Biochemist: The target is a DUF6630 domain-containing protein from the Telluria group.

Target sequence: MTTPRDIGASSDNQTGQVSESDAFARWLELISGTPELAEQARSAVDDSETMPEFFSLMEALASIRLAVQADIKDDETFEEMMLAMCGTRQLPAPDLPDEPPQGPARISVLLDTLLEHAPRFGKRMIVLDDEDDSWNVVLVDEQQGDEFLRLCEQLGVGIMEQDQWQ

Starting minibinder: MEDDATTFRGRFEASRERRRRRRIRRAAEKFGLDEDDPRDRRLIERMLRSKRGIEEFERELERR

Structure prediction before any mutation:
């Protein structure tokens, strides 16, 4: 085929990486898990003409119960949002300890609890790092976890490892 | 090029860098450390490696 010479194909031989706009759309889809939730996520995020800052992005996702966003000391909000995030995806609530520690230590326990709980239902917990005094947590399908992490790297979204919340 | 203003990567990385600088400054103020002193800076960075690091450091100081 000689011709249609690359009317739209010119720049796209950089295989394995999509435009940033497509990467962001896919990132939202993976967090959302279903087309209906992805549309809600896009709508919540698109309320601003400017590209959102990361904090505002997570605030929007938390507002529709797709993510946890909680102050580093606010263990009650963290737990409430964690349960809401599971409920939005129709996942069983994790079993919570009867006498948890208080404050930030409780959040470490909750993170470990969700880390173990999510794979039982085909999900993977990922903690996003904003370098600030807040927790940002999402769930993605387990089989899409590596794709999600590649998108985070492309988009400049930080990731927190387990040894950083214990 | 205005990567910080026109791409998600630029905006997100700039936001994290800005917030990290603020956290370093706040920790230095809270504990009476100098963020420009290399020894103090390493201590601050160790505290900030985890979200619980400041709480752990406060607890350690109270045991003294």
């Amino acid at each position: 085929m000689t011709t249609p010479r690359d009317i739209g194909a010119s720049s796209d031989n950089q295989t394995g990486q999509v435009s940033e706009s497509d990467a962001f759309a896919r990132w939202l889809e993976l967090i959302s898990g279903t087309p209906e939730l992805a549309e809600q996520a896009r709508s919540a995020v698109d309320d601003s003409e400017t590209m959102p800052e990361f904090f505002s992005l997570m605030e929007a996702l938390a507002s529709i119960r797709l993510a946890v966003q909680a102050d580093i000391k606010d263990d009650e909000t963290f737990e409430e949002m964690m349960l809401a995030m599971c409920g939005t995806r129709q996942l069983p609530a994790p079993d919570l300890p009867d006498e948890p520690p208080q404050g930030p230590a409780r959040i470490s326990v909750l993170l470990d609890t969700l880390l173990e709980h999510a794979p039982r239902f085909g999900k993977r917990m990922i903690v996003l790092d904003d370098e600030d005094d807040s927790w940002n947590v999402v769930l993605v399908d387990e089989q899409q976890g590596d794709e999600f992490l590649r998108l985070c790297e492309q988009l400049g979204v930080g990731i927190m490892e387990q040894d950083q919340w214990q | 090029m205005e990567d910080d203003a026109t791409t998600f990567r630029g905006r997100f990385e700039a936001s994290r860098e800005r917030r990290r600088r603020r956290r370093i400054r706040r920790a230095a103020e809270k504990f009476g450390l100098d963020e420009d002193d290399p020894r103090d800076r390493r201590l601050i960075e160790r505290m900030l490696r985890s979200k619980r690091g400041i709480e752990e450091f406060e607890r350690e100081l109270e045991r003294r």

Structural biologist: All structures and binding outcomes here are predictions, with no experiment behind them.

Biochemist: The first step is Phe8→Met, in the binder's first helix. Phe8 rests against target Glu20, Phe24, Met51 and Leu155. What happens?

Structural biologist: Predicted binding is improved, and this becomes the working design. Met8 keeps those neighbours and the backbone hydrogen bond to Glu20. Its flexible chain may fit this largely hydrophobic patch more comfortably.

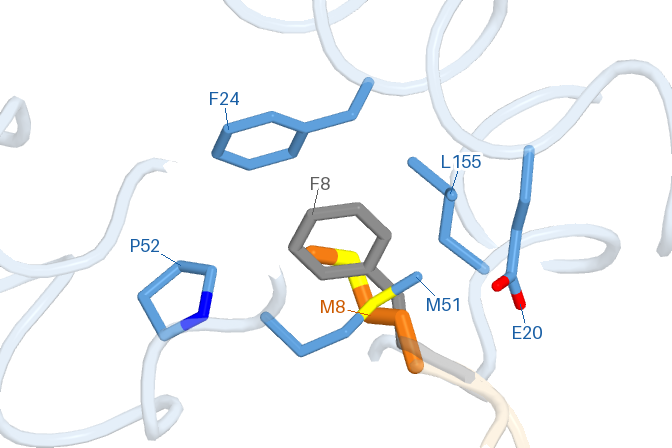
Phe8→Met, with the old side chain gray, the new one orange, and target residues including Glu20, Phe24 and Met51 blue. Throughout, dashed lines are the polar contacts of just the one model drawn; a bond that most other predictions lack is treated as absent in the text.

Biochemist: What about Met8→Phe + Lys30→Tyr + Glu55→Arg? Met8 occupies that patch, Lys30 has no steady partner, and Glu55 touches target Pro104.

Structural biologist: It scores far below the working design. The binder cannot be placed reliably, and no single mutation can be blamed.

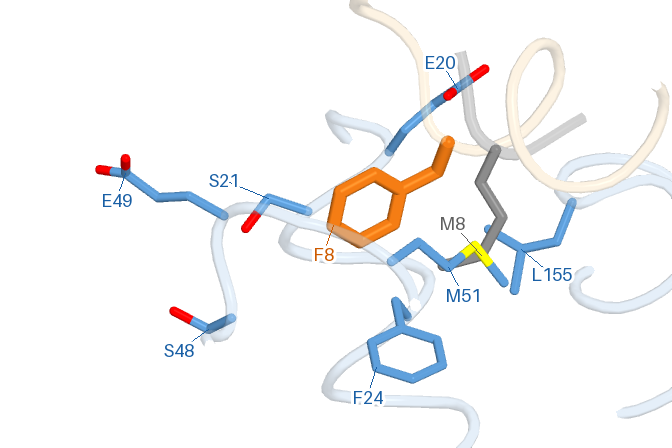
Met8→Phe beside target Glu20, Phe24, Met51 and Leu155.

Biochemist: And Arg63→Glu, in the third helix, where the arginine makes no lasting target contact?

Structural biologist: Predicted binding is essentially unchanged, so Arg63 stays. Glutamate finds no partner either, probably explaining why the charge reversal matters little.

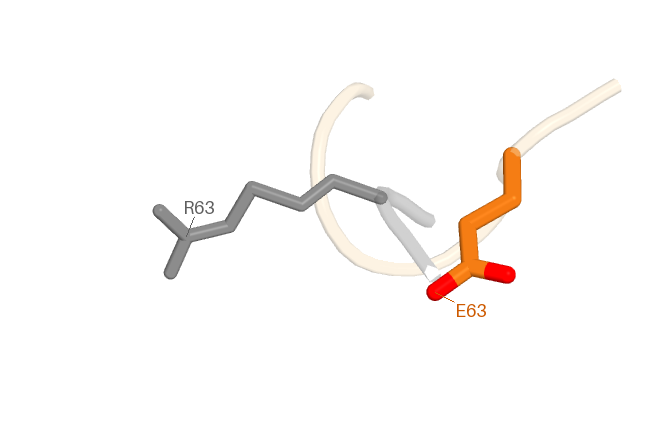
Arg63→Glu, with no target residue near enough to draw.

Biochemist: Ser15, in the first helix, also lacks a steady partner. How does Ser15→Glu fare?

Structural biologist: It ranks better and is kept. Glu15 lies against target Glu53 and Phe54 and hydrogen-bonds to the backbone of Phe54 and Phe55. The bonds its longer reach allows apparently outweigh repulsion from Glu53.

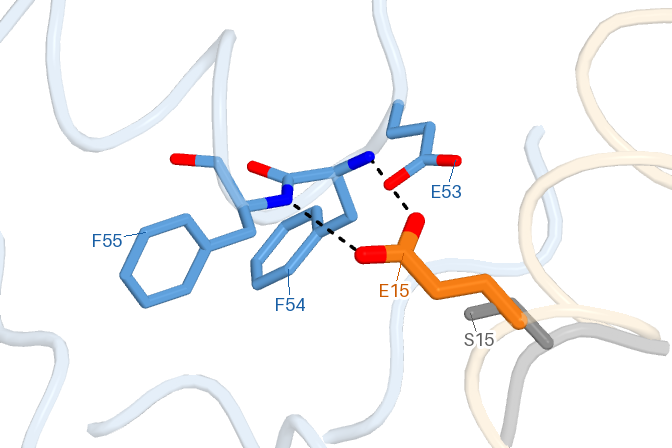
Ser15→Glu beside target Glu53, Phe54 and Phe55.

Biochemist: Phe12→Met? This first-helix ring sits among target Phe54, Leu57, Gly156 and Val157.

Structural biologist: That ranks worse, so Phe12 stays. Methionine keeps target Phe54 and Gly156 but trades Leu57 and Val157 for Met51 and Leu155. The broad ring probably fills this site better.

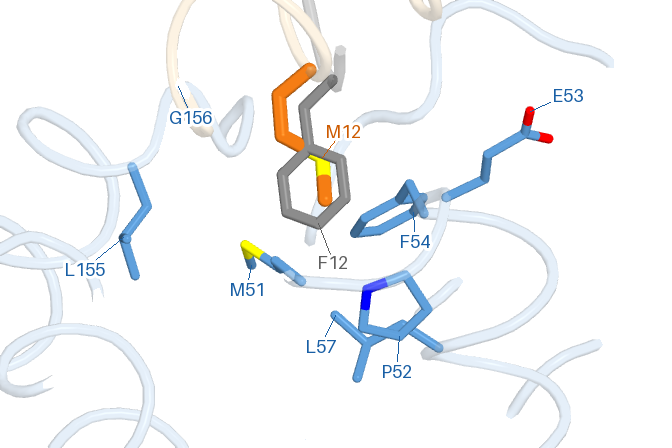
Phe12→Met among target Met51, Phe54, Leu57 and Gly156.

Biochemist: What does Thr7→Ile do? Thr7, just before the first helix, only grazes target Glu20.

Structural biologist: Predicted binding is greatly reduced. Ile7 makes no steady contact, and binder Met8 and Arg9 lose their backbone hydrogen bonds to Glu20. Threonine's hydroxyl may cap the helix and position that backbone, which isoleucine cannot do.

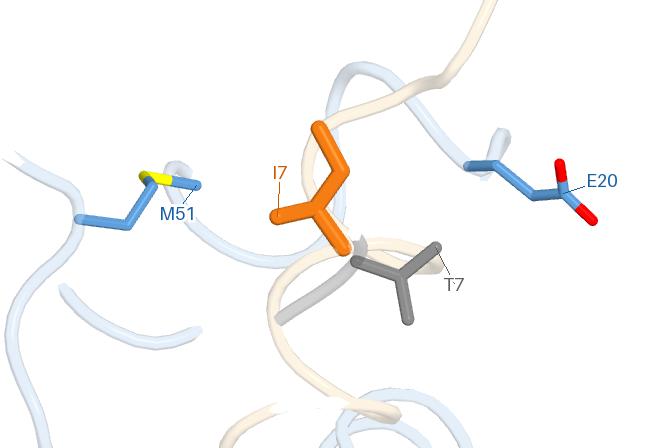
Thr7→Ile near target Glu20 and Met51.

Biochemist: And Arg23→Glu, farther along that helix? Arg23 forms salt bridges with target Glu131 and Asp133 and touches Asp132.

Structural biologist: The variant ranks far worse. Both bridges vanish and Glu23 sits near Asp133, so attraction to this acidic target loop likely turns into repulsion.

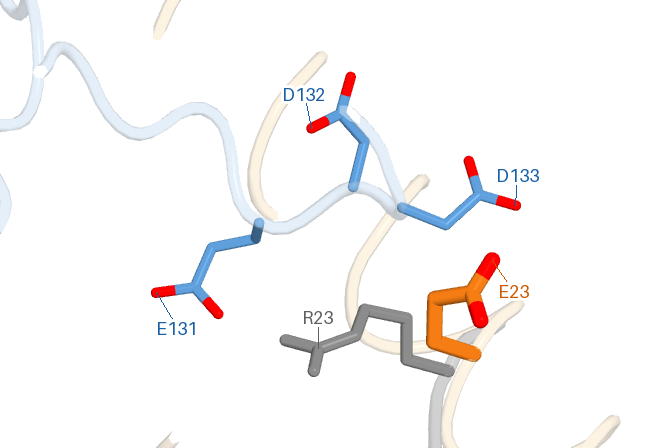
Arg23→Glu beside target Glu131, Asp132 and Asp133.

Biochemist: Next is Phe12→Ile + Lys51→Thr + Glu55→Tyr. Phe12 lies by target Phe54, and Glu55 by Pro104. Lys51, in a binder loop, nestles among target Ile72, Trp135 and Met160, pairs with Asp129 and Asp130, and hydrogen-bonds to the backbone of Asp132 and Ser134.

Structural biologist: It scores far below the working design, with no dependable bound arrangement. Losing the lysine's network is a plausible cause, but this step doesn't isolate it.

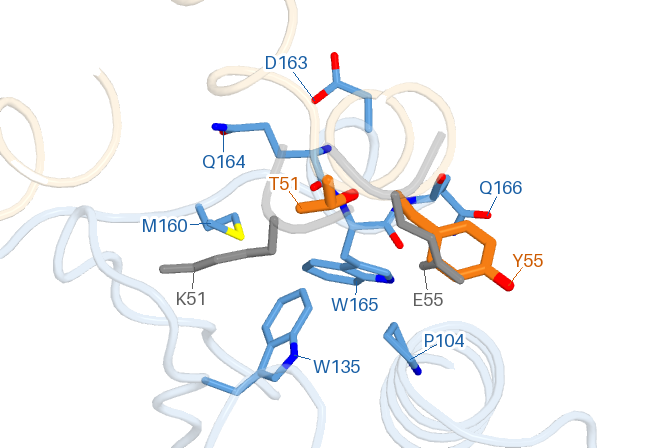
Lys51→Thr + Glu55→Tyr, overlaid on the earlier pose near target Pro104, Trp135 and Met160.

Biochemist: What of Met8→Phe + Glu15→Ser + Glu58→Asp? Met8 touches target Phe24 and Met51, Glu15 holds the backbone of Phe54 and Phe55, and Glu58 has no regular partner.

Structural biologist: Predicted binding is sharply reduced, and the binder's placement is uncertain. Undoing both earlier gains probably hurts, while the contacts say nothing about Asp58's share.

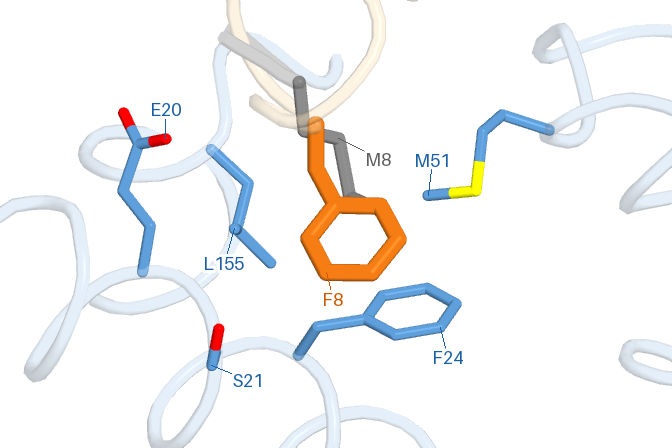
Met8→Phe among target Glu20, Phe24, Met51 and Leu155.

Biochemist: Arg9→Gln? Early in the first helix, Arg9 hydrogen-bonds to the backbone of target Glu153 and Gln154 and lies along Leu155 and Gly156.

Structural biologist: It ranks far worse. Gln9 still meets target Glu20, Leu155 and Gly156, but loses the bonds to Glu153 and Gln154. Arginine's reach and charge probably suit the carbonyls at that target helix's end.

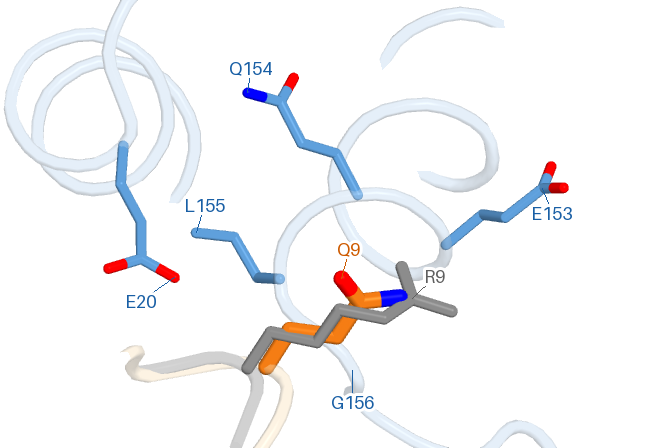
Arg9→Gln beside target Glu153, Gln154 and Leu155.

Biochemist: How about Phe12→Met + Arg16→Tyr + Glu55→Met? Phe12 and Glu55 sit as before. Arg16, in the first helix, touches target Asp130 and Glu131 and hydrogen-bonds to Gly156's backbone.

Structural biologist: This scores far below the working design and yields no trustworthy complex. Met12 was already unfavorable alone, and the other two mutations may add to the damage.

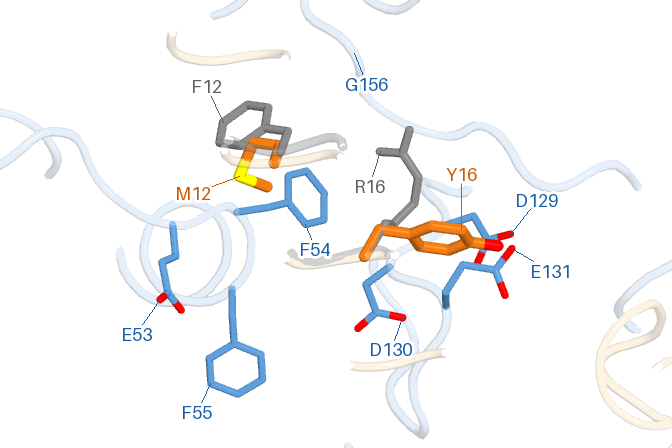
Phe12→Met + Arg16→Tyr, overlaid on the earlier pose near target Phe54, Asp130 and Glu131.

Biochemist: And Arg23→Ala + Ser50→Asp + Glu55→Leu? The old residues meet the target's acidic loop, Gln164 and Pro104, respectively.

Structural biologist: Predicted binding is much reduced. Asp50 and Leu55 keep those neighbours, while Ala23 merely brushes target Asp132. The lost salt bridges are the likeliest cause, consistent with Arg23→Glu, though the other mutations may contribute.

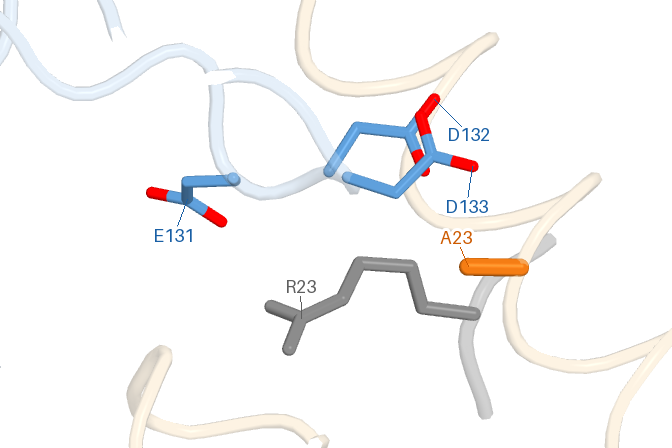
Arg23→Ala beside target Glu131, Asp132 and Asp133.

Biochemist: What happens with Arg52→Tyr? This loop arginine leans on target Pro104 and Ala105.

Structural biologist: It scores above the working design and is carried forward. Tyr52 fits against target Ile72, Pro104 and Trp135, hydrogen-bonding to Trp135 and the backbone of Ile72. A ring tipped with a hydroxyl seems to satisfy both the greasy surface and its polar groups. Binder Glu55 also gains a salt bridge with target Lys73.

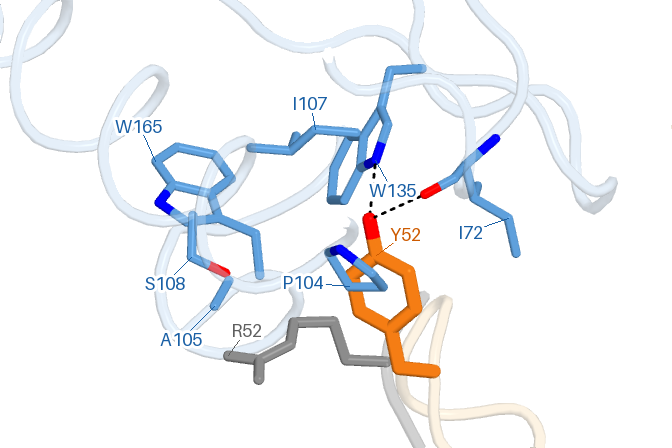
Arg52→Tyr among target Ile72, Pro104 and Trp135.

Biochemist: Glu13→Arg? In the first helix, Glu13 just skims target Gly156.

Structural biologist: The two rank about level, and Glu13 stays. Arginine hardly reaches Gly156 either, suggesting that extra positive charge needs a partner to be useful.

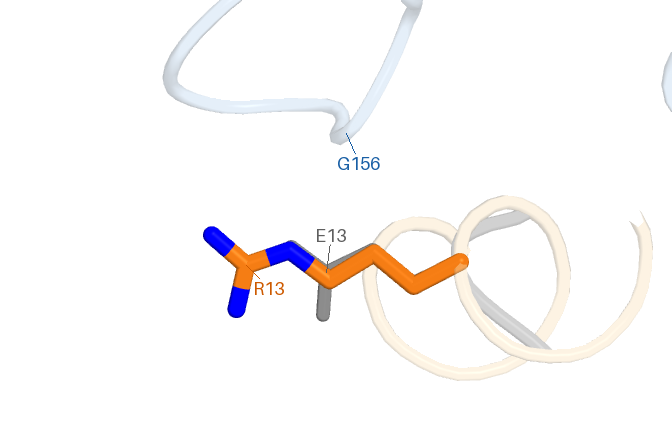
Glu13→Arg near target Gly156.

Biochemist: What about Lys51→Ser? The lysine reaches past target Ile72, Trp135 and Met160 to Asp129 and Asp130.

Structural biologist: That ranks far worse. Ser51 touches Trp135 and makes a backbone hydrogen bond with target Gln164, but the salt bridges disappear, and binder Tyr52 loses both hydrogen bonds. The long, charged lysine probably anchors this binder loop.

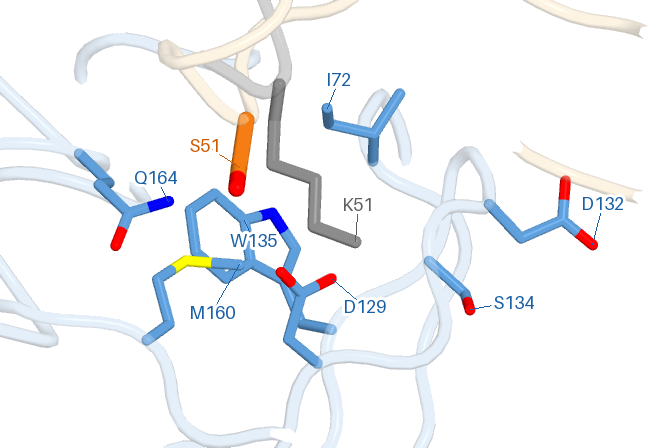
Lys51→Ser among target Ile72, Asp129, Trp135 and Met160.

Biochemist: And Arg16→Ser, where the arginine spans target Asp130, Glu131 and Gly156?

Structural biologist: Predicted binding is reduced. Ser16 has only a glancing contact with Glu131, and binder Arg9 and Phe12 lose touch with Gly156. Serine appears too short to link the two target loops.

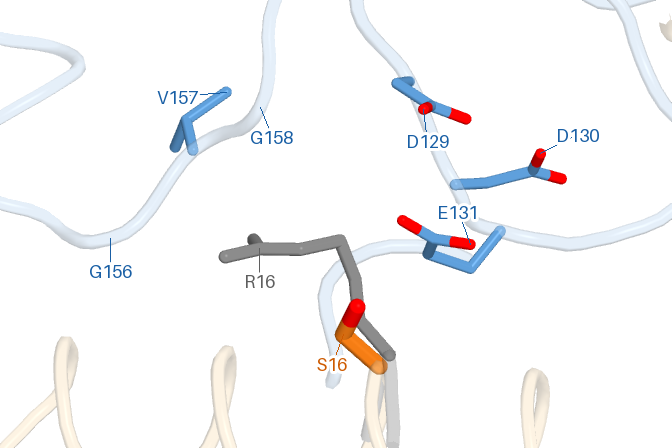
Arg16→Ser beside target Asp130, Glu131 and Gly156.

Biochemist: Glu55→Asp shortens the third-helix residue paired with target Lys73. What follows?

Structural biologist: Predicted binding is about the same, so Glu55 remains. Aspartate keeps the salt bridge, suggesting that either length serves.

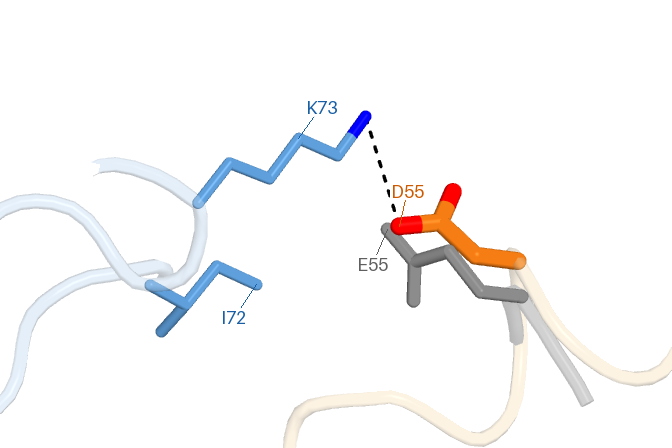
Glu55→Asp near target Ile72 and Lys73.

Biochemist: How does Arg9→Ser + Glu15→Asp + Lys51→Leu fare? All three old residues hydrogen-bond to target backbone: Arg9 at Glu153, Glu15 at Phe54 and Phe55, and Lys51 at Asp132 and Ser134.

Structural biologist: It ranks far worse, and no convincing binding mode emerges. Several anchors are probably weakened together, but their shares cannot be separated.

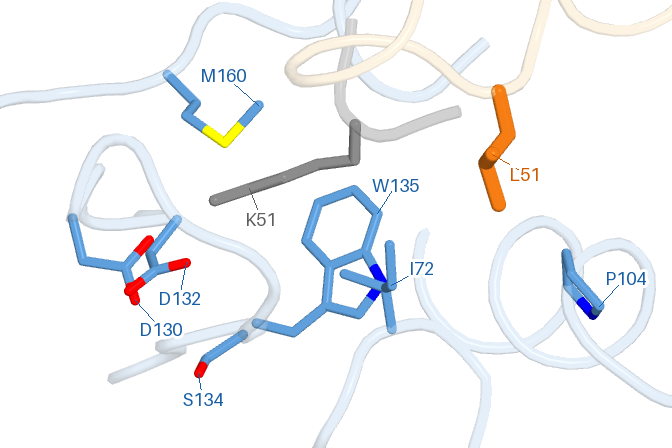
Lys51→Leu, overlaid on the earlier pose near target Ile72, Asp130 and Trp135.

Biochemist: And Asp3→Tyr + Ser50→Val + Glu62→Arg? Asp3 and Glu62, near the binder's ends, have no steady partners, while Ser50 in the loop brushes target Gln164.

Structural biologist: Predicted binding is improved, and all three are kept. Val50 rests against target Gln164 and Gln166, and binder Lys51 regains a backbone hydrogen bond with Gln164, although binder Glu55 loses its salt bridge. Tyr3 and Arg62 find no lasting contact, so valine's added bulk is a plausible but unproven cause.

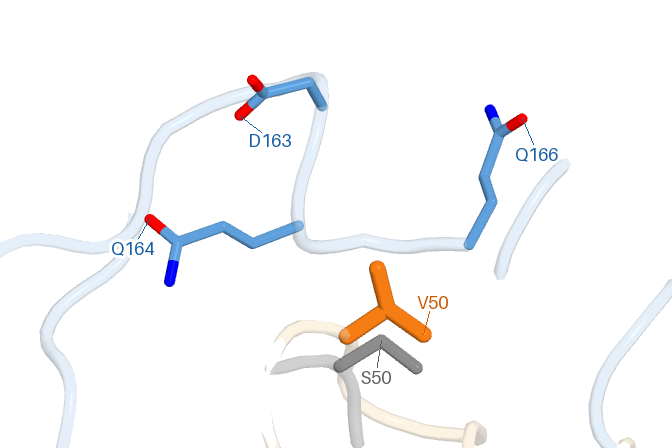
Ser50→Val beside target Asp163, Gln164 and Gln166.

Biochemist: Which design is best overall?

Structural biologist: The one carrying Asp3→Tyr + Phe8→Met + Ser15→Glu + Ser50→Val + Arg52→Tyr + Glu62→Arg. It ranks far better than the start, with a confidently predicted interface.

Final sequence: MEYDATTMRGRFEAERERRRRRRIRRAAEKFGLDEDDPRDRRLIERMLRVKYGIEEFERELRRR

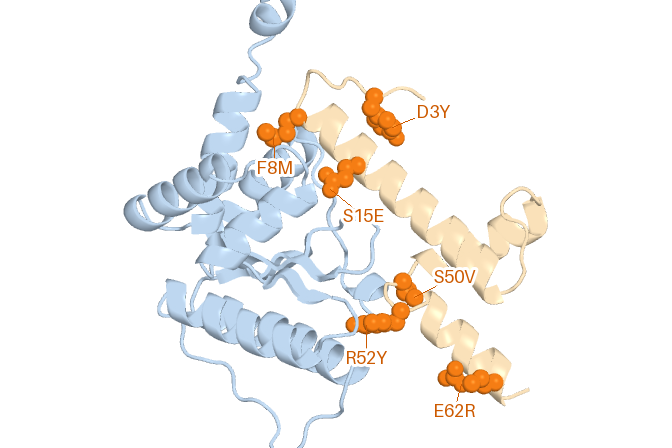
The final complex, with the target pale blue, the binder pale orange, and side chains that differ from the start as orange spheres.

Biochemist: So what does this target want from a binder?

Structural biologist: The predictions favor two gripping regions. On the binder's first helix, they prefer flexible Met8 and aromatic Phe12 against hydrophobic patches, with long Arg9, Glu15 and Arg16 reaching target backbone, and Thr7 probably capping the helix. Binder arginines 19, 20, 22, 23 and 26 pair with the target's acidic Glu131 to Asp133.

In the binder's loop, they favor a long, positive Lys51 reaching target Asp130, and an aromatic, hydrogen-bonding Tyr52 against target Ile72 and Trp135, perhaps helped by binder Val50.

They argue against acid at binder position 23, shorter neutral residues at 9, 16 or 51, isoleucine at 7 and methionine at 12. Reversing the charge at 13 or 63 makes little predicted difference.